# Mutating a nanobody against a Sutcliffiella adhesin

The target was an adhesin from Sutcliffiella, possibly a single domain of it.

Target sequence: MNISNEAKIALENILEEHEANNVRLFHNSTCGDTPVGISLDNPKKDDIVVTINEINIAMEPEVESLLKGVTLKVEEGPYGEALVFEGLELNCCCD

Starting nanobody sequence: EVQLVESGGGLVQAGGSLRLSCVASGITLSTYGDAWYRQPPGNERDWVATIRGGGTYYADSVKGRFTVSRDNAKNTLYLQMNSLEPEDTATYYCWDRLSQIWGQGTLVTVSS

The predicted pose of the binder on its target:
């Protein structure tokens, strides 16, 4: 995966404000939602730990393959800027 | 497991009040922002209120009647809804901007 410079700046501000050292990427299996979520929780035992664009990332093993070719970027929304995964498909809705 | 769980919905008469709660588990809510949305029956999901950084923000239709707040110690987002109108009938969802996780919703029905 990649992190845009704009997303890097946004994450650095959030990390500093919360005195956190890493961003955590976790698997979200909810139908119709983005399959990868972002939190500031500490890395967990089986997480894959990498540094991308100077951001420390801990990710659940399930999301590593989902993030191939995906870019974390910033998009402007009606309620301010938001972090989005460009190139990541939503979870398939199961019945 | 990461989830947001809404509660406090129900049936209320016009002019009444309800307080909705959204409890986060598996993640910690952050100052990056949290919001309430609502989906009226047969309609699209609409923005209601946001708490972000040091500020609160509201859709024009709810200004002065609704108040969003967060209790960091309980990892919980609240929506205080006063002077409810039948047009406020909807399923209410909480949303965490950083994680982009939605809650499953709580139904609010306002009768005349």

All structures and outcomes described here were computational predictions, and none was confirmed by experiment.

## The CDR loops and the target's strands

Trial 1 changed binder isoleucine 27 to leucine and leucine 98 to tyrosine, numbering sequentially along the chain. It ranked worse than the parent, meaning the best design so far. In the parent, Ile27 of CDR1 lay against target Phe26 and Ser39, while Leu98 of CDR3 rested on target Ile38, Ser39 and Leu40. The variant could not be placed reliably on the target, so its contacts were unknown, and neither mutation could be blamed alone.

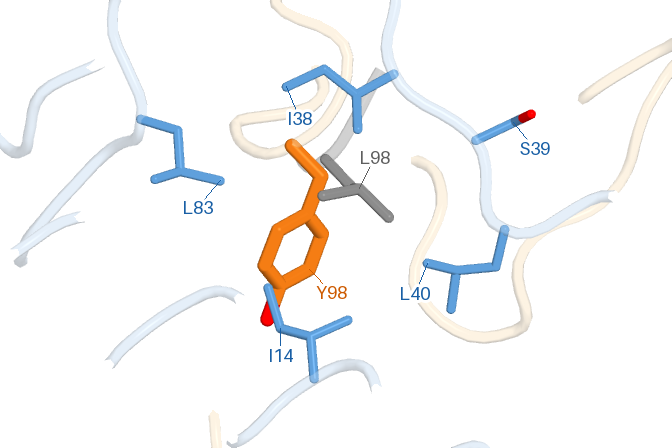
Binder leucine 98 to tyrosine near target Ile38, Ser39 and Leu40, with the old side chain gray, the new one orange and target residues blue. Each close-up shows one of several predicted models, with close polar atoms joined by dashes; the discussion ignores those that don't recur across predictions.

In trial 2, serine 30 to threonine was paired with serine 99 to leucine, and computed binding went down. Binder Ser30 had touched His18 in a target helix, and binder Ser99 had touched Phe26 in a target strand. Either site may have lacked room for a branched side chain, but no dependable complex was predicted to show it.

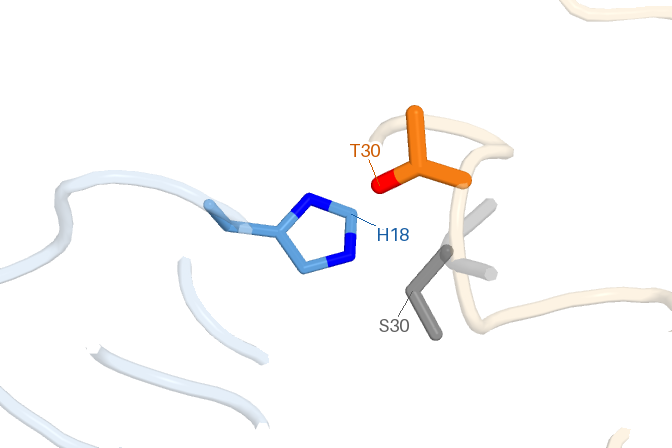
Binder serine 30 to threonine beside target His18, with the variant laid onto the parent's pose.

Trial 3, isoleucine 101 to phenylalanine, scored below the parent. Binder Ile101 had only grazed target Phe26 and Asn28. An aromatic ring can in principle extend such a marginal contact, but here the binding arrangement became uncertain, and the contacts did not reveal why.

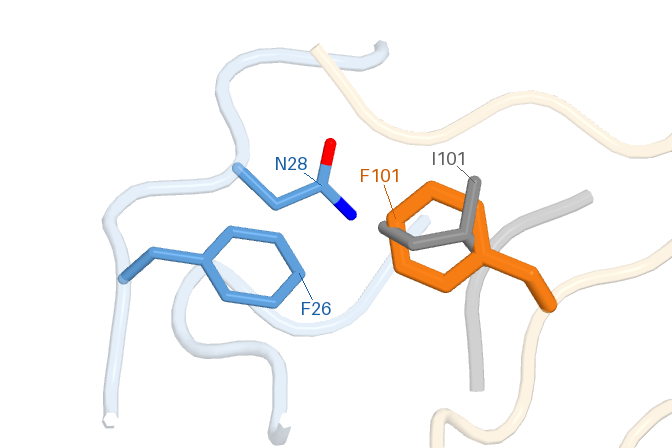
Binder isoleucine 101 to phenylalanine near target Phe26 and Asn28.

Trial 4 changed leucine 98 to threonine, and computed binding went down sharply. The variant had no well-defined position on the target. Threonine is shorter and more polar than leucine, so it probably could not cover the largely nonpolar surface at target Ile38, Ser39 and Leu40. Because the mutation was made alone, it identified binder position 98 as important.

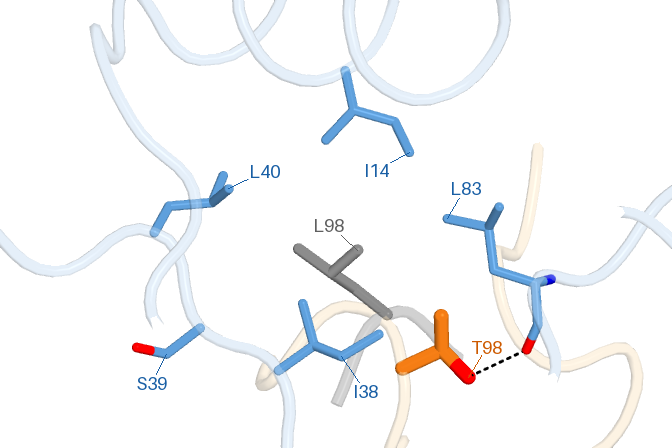
Binder leucine 98 to threonine among target Ile14, Ile38, Ser39, Leu40 and Leu83.

Threonine 28 to asparagine and leucine 98 to isoleucine made up trial 5, which ranked worse. Binder Thr28 had made only glancing contact with target Asp41. Isoleucine keeps leucine's size and hydrophobicity but branches closer to the backbone, a shape that may have fitted poorly against target Ile38, Ser39 and Leu40. With two mutations and no trustworthy pose, that reading was tentative.

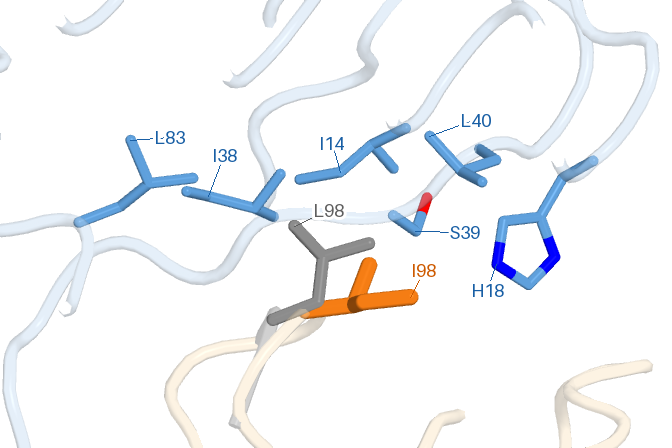
Binder leucine 98 to isoleucine, with target residues including Ile38, Ser39 and Leu40.

## The target's helix and neighboring strands

Trial 6 combined serine 30 to asparagine with tyrosine 32 to proline and scored below the parent. Binder Ser30 had met target His18, while binder Tyr32 had bridged the target's helical Ile14 and strand residue Leu83. Proline removes the aromatic ring and restricts the backbone, which could have disturbed CDR1, although the new contacts could not be determined.

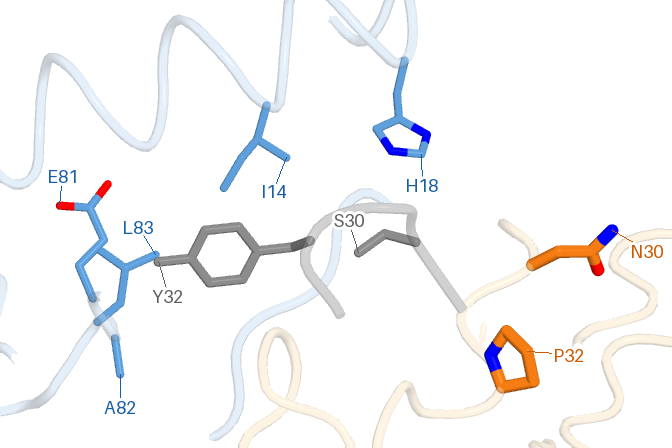
Binder tyrosine 32 to proline and serine 30 to asparagine, overlaid on the parent's pose near target Ile14, His18 and Leu83.

For trial 7, the mutations were serine 30 to threonine and tyrosine 32 to proline. Computed binding fell, again without a reliable complex. The shared proline suggested that losing the tyrosine's contact with target Ile14 and Leu83 was costly. However, binder Thr30 had also appeared in a lower-ranked variant, so the change beside target His18 could have contributed.

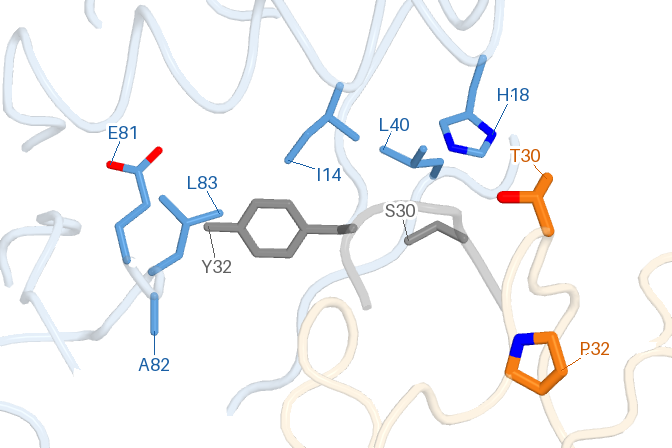
Binder tyrosine 32 to proline and serine 30 to threonine, overlaid on the parent's pose near target Ile14, His18 and Leu83.

Trial 8 changed tyrosine 32 to isoleucine and isoleucine 101 to arginine. The variant ranked worse, and its placement was uncertain. Isoleucine may have been too short to span target Ile14 and Leu83, while arginine added a charge at a position that had bordered target Phe26 and Asn28. The two effects could not be separated.

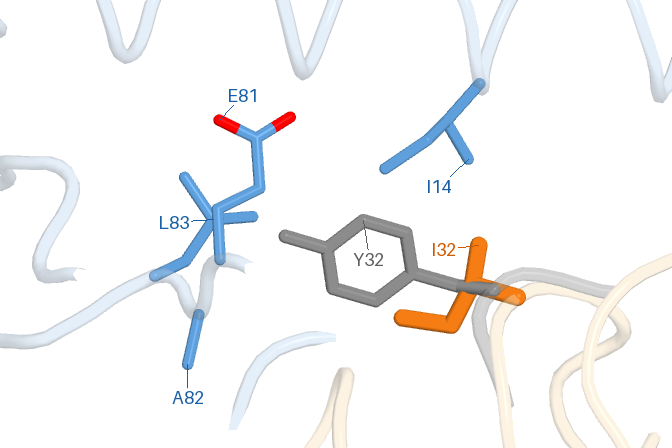
Binder tyrosine 32 to isoleucine, superimposed on the parent's pose beside target Ile14, Glu81, Ala82 and Leu83.

With serine 99 to arginine in trial 9, computed binding went down. The small binder Ser99 had sat against target Phe26, and the arginine variant gave no convincing pose. Since both nonpolar leucine and charged arginine had now appeared here in lower-ranked designs, size seemed a likelier problem than polarity.

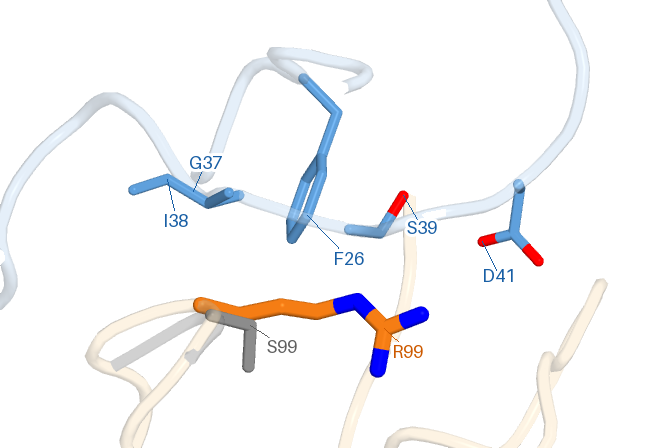
Binder serine 99 to arginine, superimposed on the parent's pose near target Phe26, Ile38 and Ser39.

Trial 10, serine 30 to alanine, scored below the parent. The mutation removed only a hydroxyl group from the residue next to target His18, yet the binder could no longer be positioned with confidence. A polar group may have been useful there, but the parent's simple contact with the histidine did not explain the result.

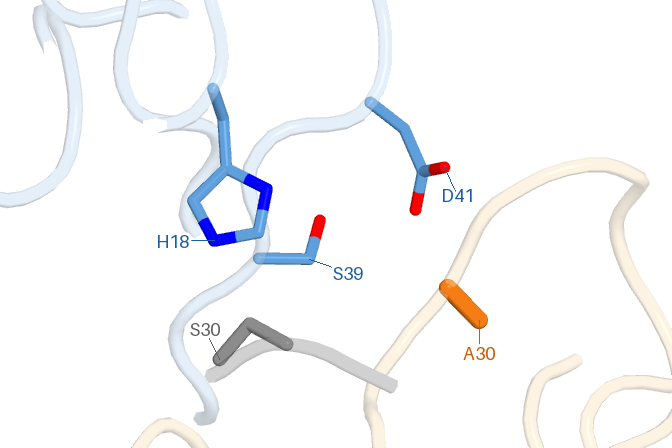
Binder serine 30 to alanine, laid onto the parent's pose beside target His18, Ser39 and Asp41.

## The surface around target Ile38 and Leu83

Trial 11 joined leucine 98 to phenylalanine with glutamine 100 to aspartate, and it ranked worse. Binder Leu98 had covered target Ile38, Ser39 and Leu40, and binder Gln100 had formed a hydrogen bond to the backbone of target Leu83. Aspartate is shorter than glutamine and lacks its amide donor, so it may have been unable to keep that bond. The predicted complex was too uncertain to confirm this.

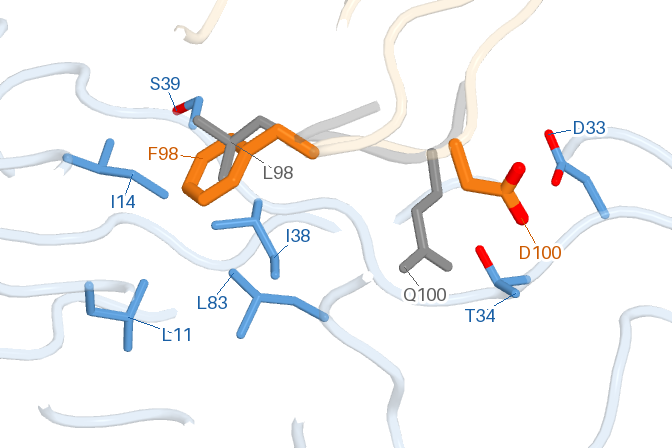
Binder leucine 98 to phenylalanine and glutamine 100 to aspartate near target Ile14, Asp33, Ile38 and Leu83.

Trial 12 joined aspartate 34 to threonine with leucine 98 to phenylalanine, and it ranked far better. This variant replaced the starting design as the parent. Binder Phe98 kept the contacts with target Ile38, Ser39 and Leu40 and also reached Ile14 and Leu83, as though the ring filled a hydrophobic hollow between helix and strands. Binder position 34 had no consistent target contact before or after, although an indirect contribution remained possible.

Elsewhere, binder Tyr32 gained a hydrogen bond to the backbone of target Leu83, and binder Gln100 and Trp102 met target Ile38 and Asp33, respectively. Binder Ile27 left target Phe26, and binder Thr31 lost its hydrogen bonding to target His18. The contrast with trial 11 suggested that Asp100 had been harmful, that Thr34 was helpful, or both.

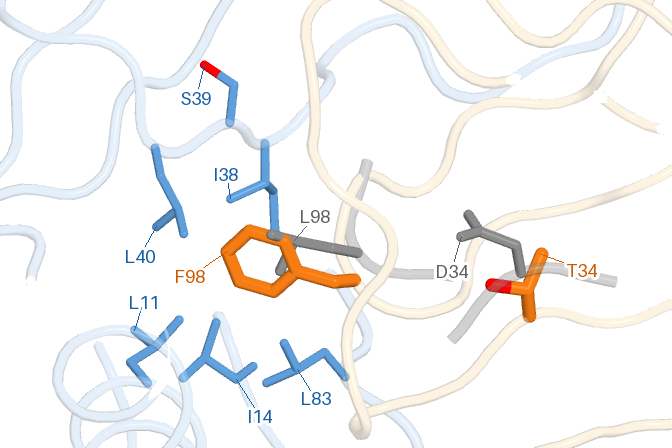
Binder leucine 98 to phenylalanine and aspartate 34 to threonine, with target Leu11, Ile14, Ile38, Ser39, Leu40 and Leu83.

In trial 13, serine 30 to asparagine and glutamine 100 to asparagine sent computed binding down. Binder Asn30 touched target Ile14 as well as His18, and the lost contacts of binder Ile27 and Thr31 returned. Binder Asn100, however, gave up target Ile38 and the bond to Leu83, merely brushing target Thr34. A backbone hydrogen bond between binder Ser99 and target Ile38 also disappeared, as did the contact of binder Trp102 with target Asp33. The losses around CDR3 apparently outweighed the gains in CDR1, and neither mutation was kept.

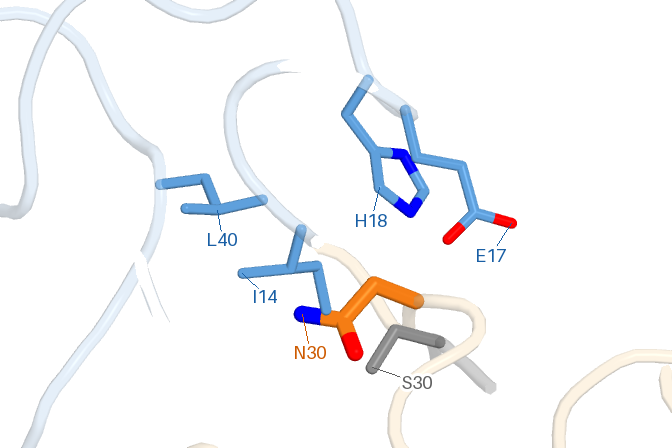
Binder serine 30 to asparagine near target Ile14, Glu17, His18 and Leu40.

Trial 14, arginine 97 to aspartate, scored above the parent and was carried forward. Binder Arg97 had formed a hydrogen bond to the backbone of target Glu81, whereas Asp97 lay against target Ala82 and bonded to the backbone of Leu83. A short hydrogen-bond acceptor seemed to suit this strand better than a long donor. Binder Tyr32, Arg52 and Gln100 gained contacts with target Ala10, Glu81 and Phe85, respectively, although binder Phe98 lost touch with target Leu83.

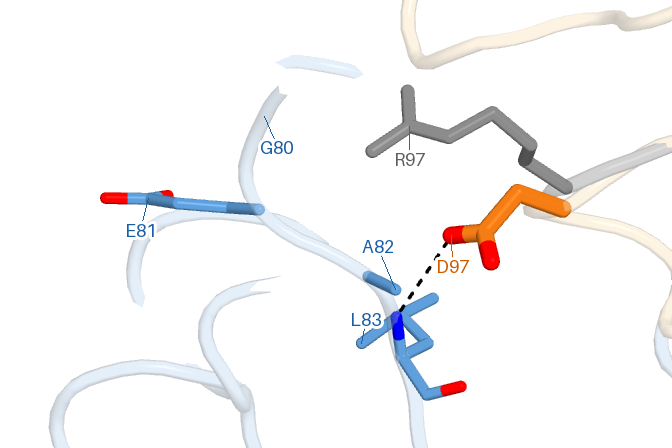
Binder arginine 97 to aspartate alongside target Gly80, Glu81, Ala82 and Leu83.

## The loops around target Ile14

Trial 15 changed phenylalanine 98 to valine and scored far below the parent. Binder Phe98 had contacted target Leu11, Ile14, Ile38, Ser39 and Leu40, but valine reached only Ile14. Binder Ile101 also lost its contact with target Asn28. Since valine is itself nonpolar, this single mutation implied that the site needed bulk and reach as well as hydrophobicity.

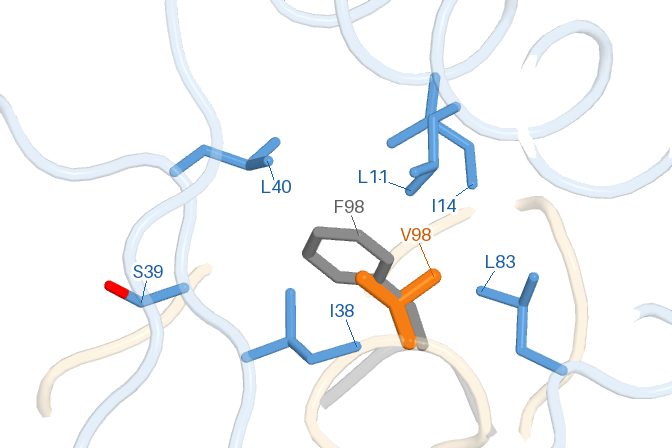
Binder phenylalanine 98 to valine among target Leu11, Ile14, Ile38, Ser39, Leu40 and Leu83.

After serine 99 to tyrosine in trial 16, computed binding dropped steeply. In the parent, the backbone of binder Ser99 was hydrogen-bonded to that of target Ile38, while the variant yielded no credible pose. Backbone pairing requires a close approach, which a large side chain could have obstructed. This agreed with the earlier results for leucine and arginine.

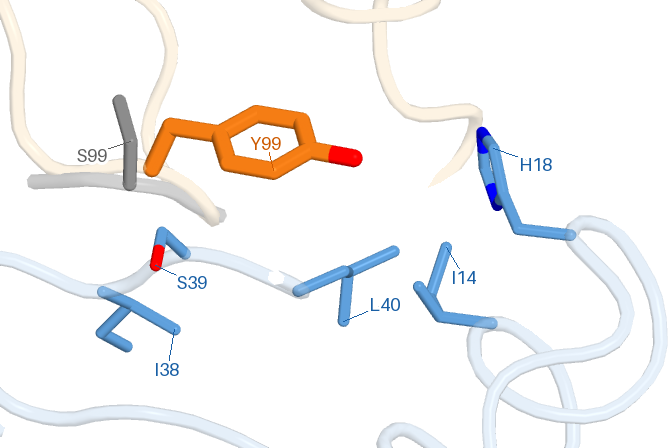
Binder serine 99 to tyrosine near target Ile14, His18, Ile38, Ser39 and Leu40.

Trial 17 changed serine 30 to asparagine alone. Computed binding went up, and the mutation was kept. Binder Ser30 had touched target His18, but Asn30 made no persistent target contact. Binder Thr31 gained contact with target Ile14 and lost a backbone hydrogen bond to Glu17. Binder Tyr57 reached target Gly80, while binder Ile27 and Thr28 left target Ser39 and His18, respectively. These mixed changes did not clearly explain the gain. The result did point toward Asn100 as the liability in trial 13, though the parents differed.

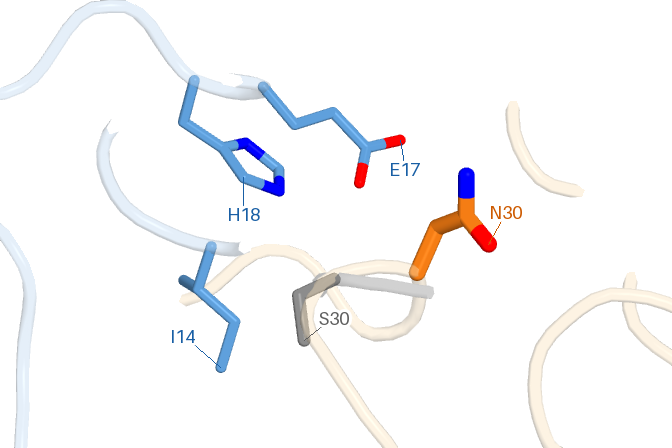
Binder serine 30 to asparagine beside target Ile14, Glu17 and His18.

## The interface as a whole

The best design came from trial 17 and ranked far better than the start, with a moderately confident predicted interface. It carried serine 30 to asparagine, aspartate 34 to threonine, arginine 97 to aspartate and leucine 98 to phenylalanine.

Final nanobody sequence: EVQLVESGGGLVQAGGSLRLSCVASGITLNTYGTAWYRQPPGNERDWVATIRGGGTYYADSVKGRFTVSRDNAKNTLYLQMNSLEPEDTATYYCWDDFSQIWGQGTLVTVSS

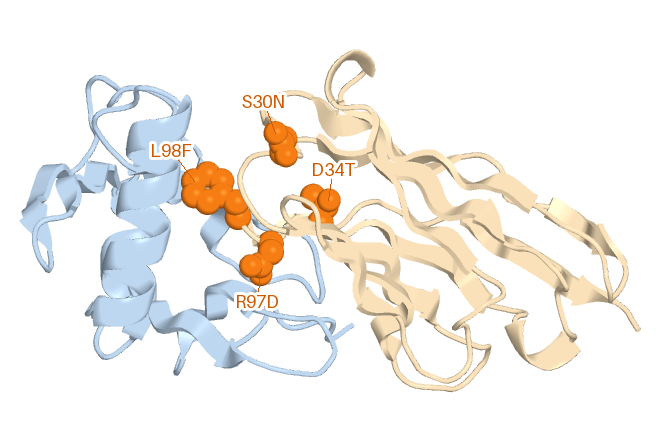
The whole final complex, with the target pale blue, the binder pale orange and side chains that differ from the start as orange spheres.

The predictions favored a binder whose CDR3 combined hydrophobic packing with hydrogen bonds to the target's backbone. Position 98 did best with a large nonpolar ring, phenylalanine, against target Ile14, Ile38, Ser39 and Leu40. Around it, the preferred residues were a short acceptor, Asp97, and a long amide, Gln100, both bonded to target Leu83, with a small Ser99 whose backbone paired with target Ile38. In CDR1, the aromatic Tyr32 linked the target's helix to its Ala82 and Leu83. Binder Asn30 was favored without steady contact, and Thr34 was never tested alone.

The predictions argued most strongly against short, branched residues at binder position 98 and bulky ones at 99. Alanine at 30 and phenylalanine at 101 were also disfavored. Replacing Tyr32 or shortening Gln100 appeared costly too, although that evidence came only from paired mutations.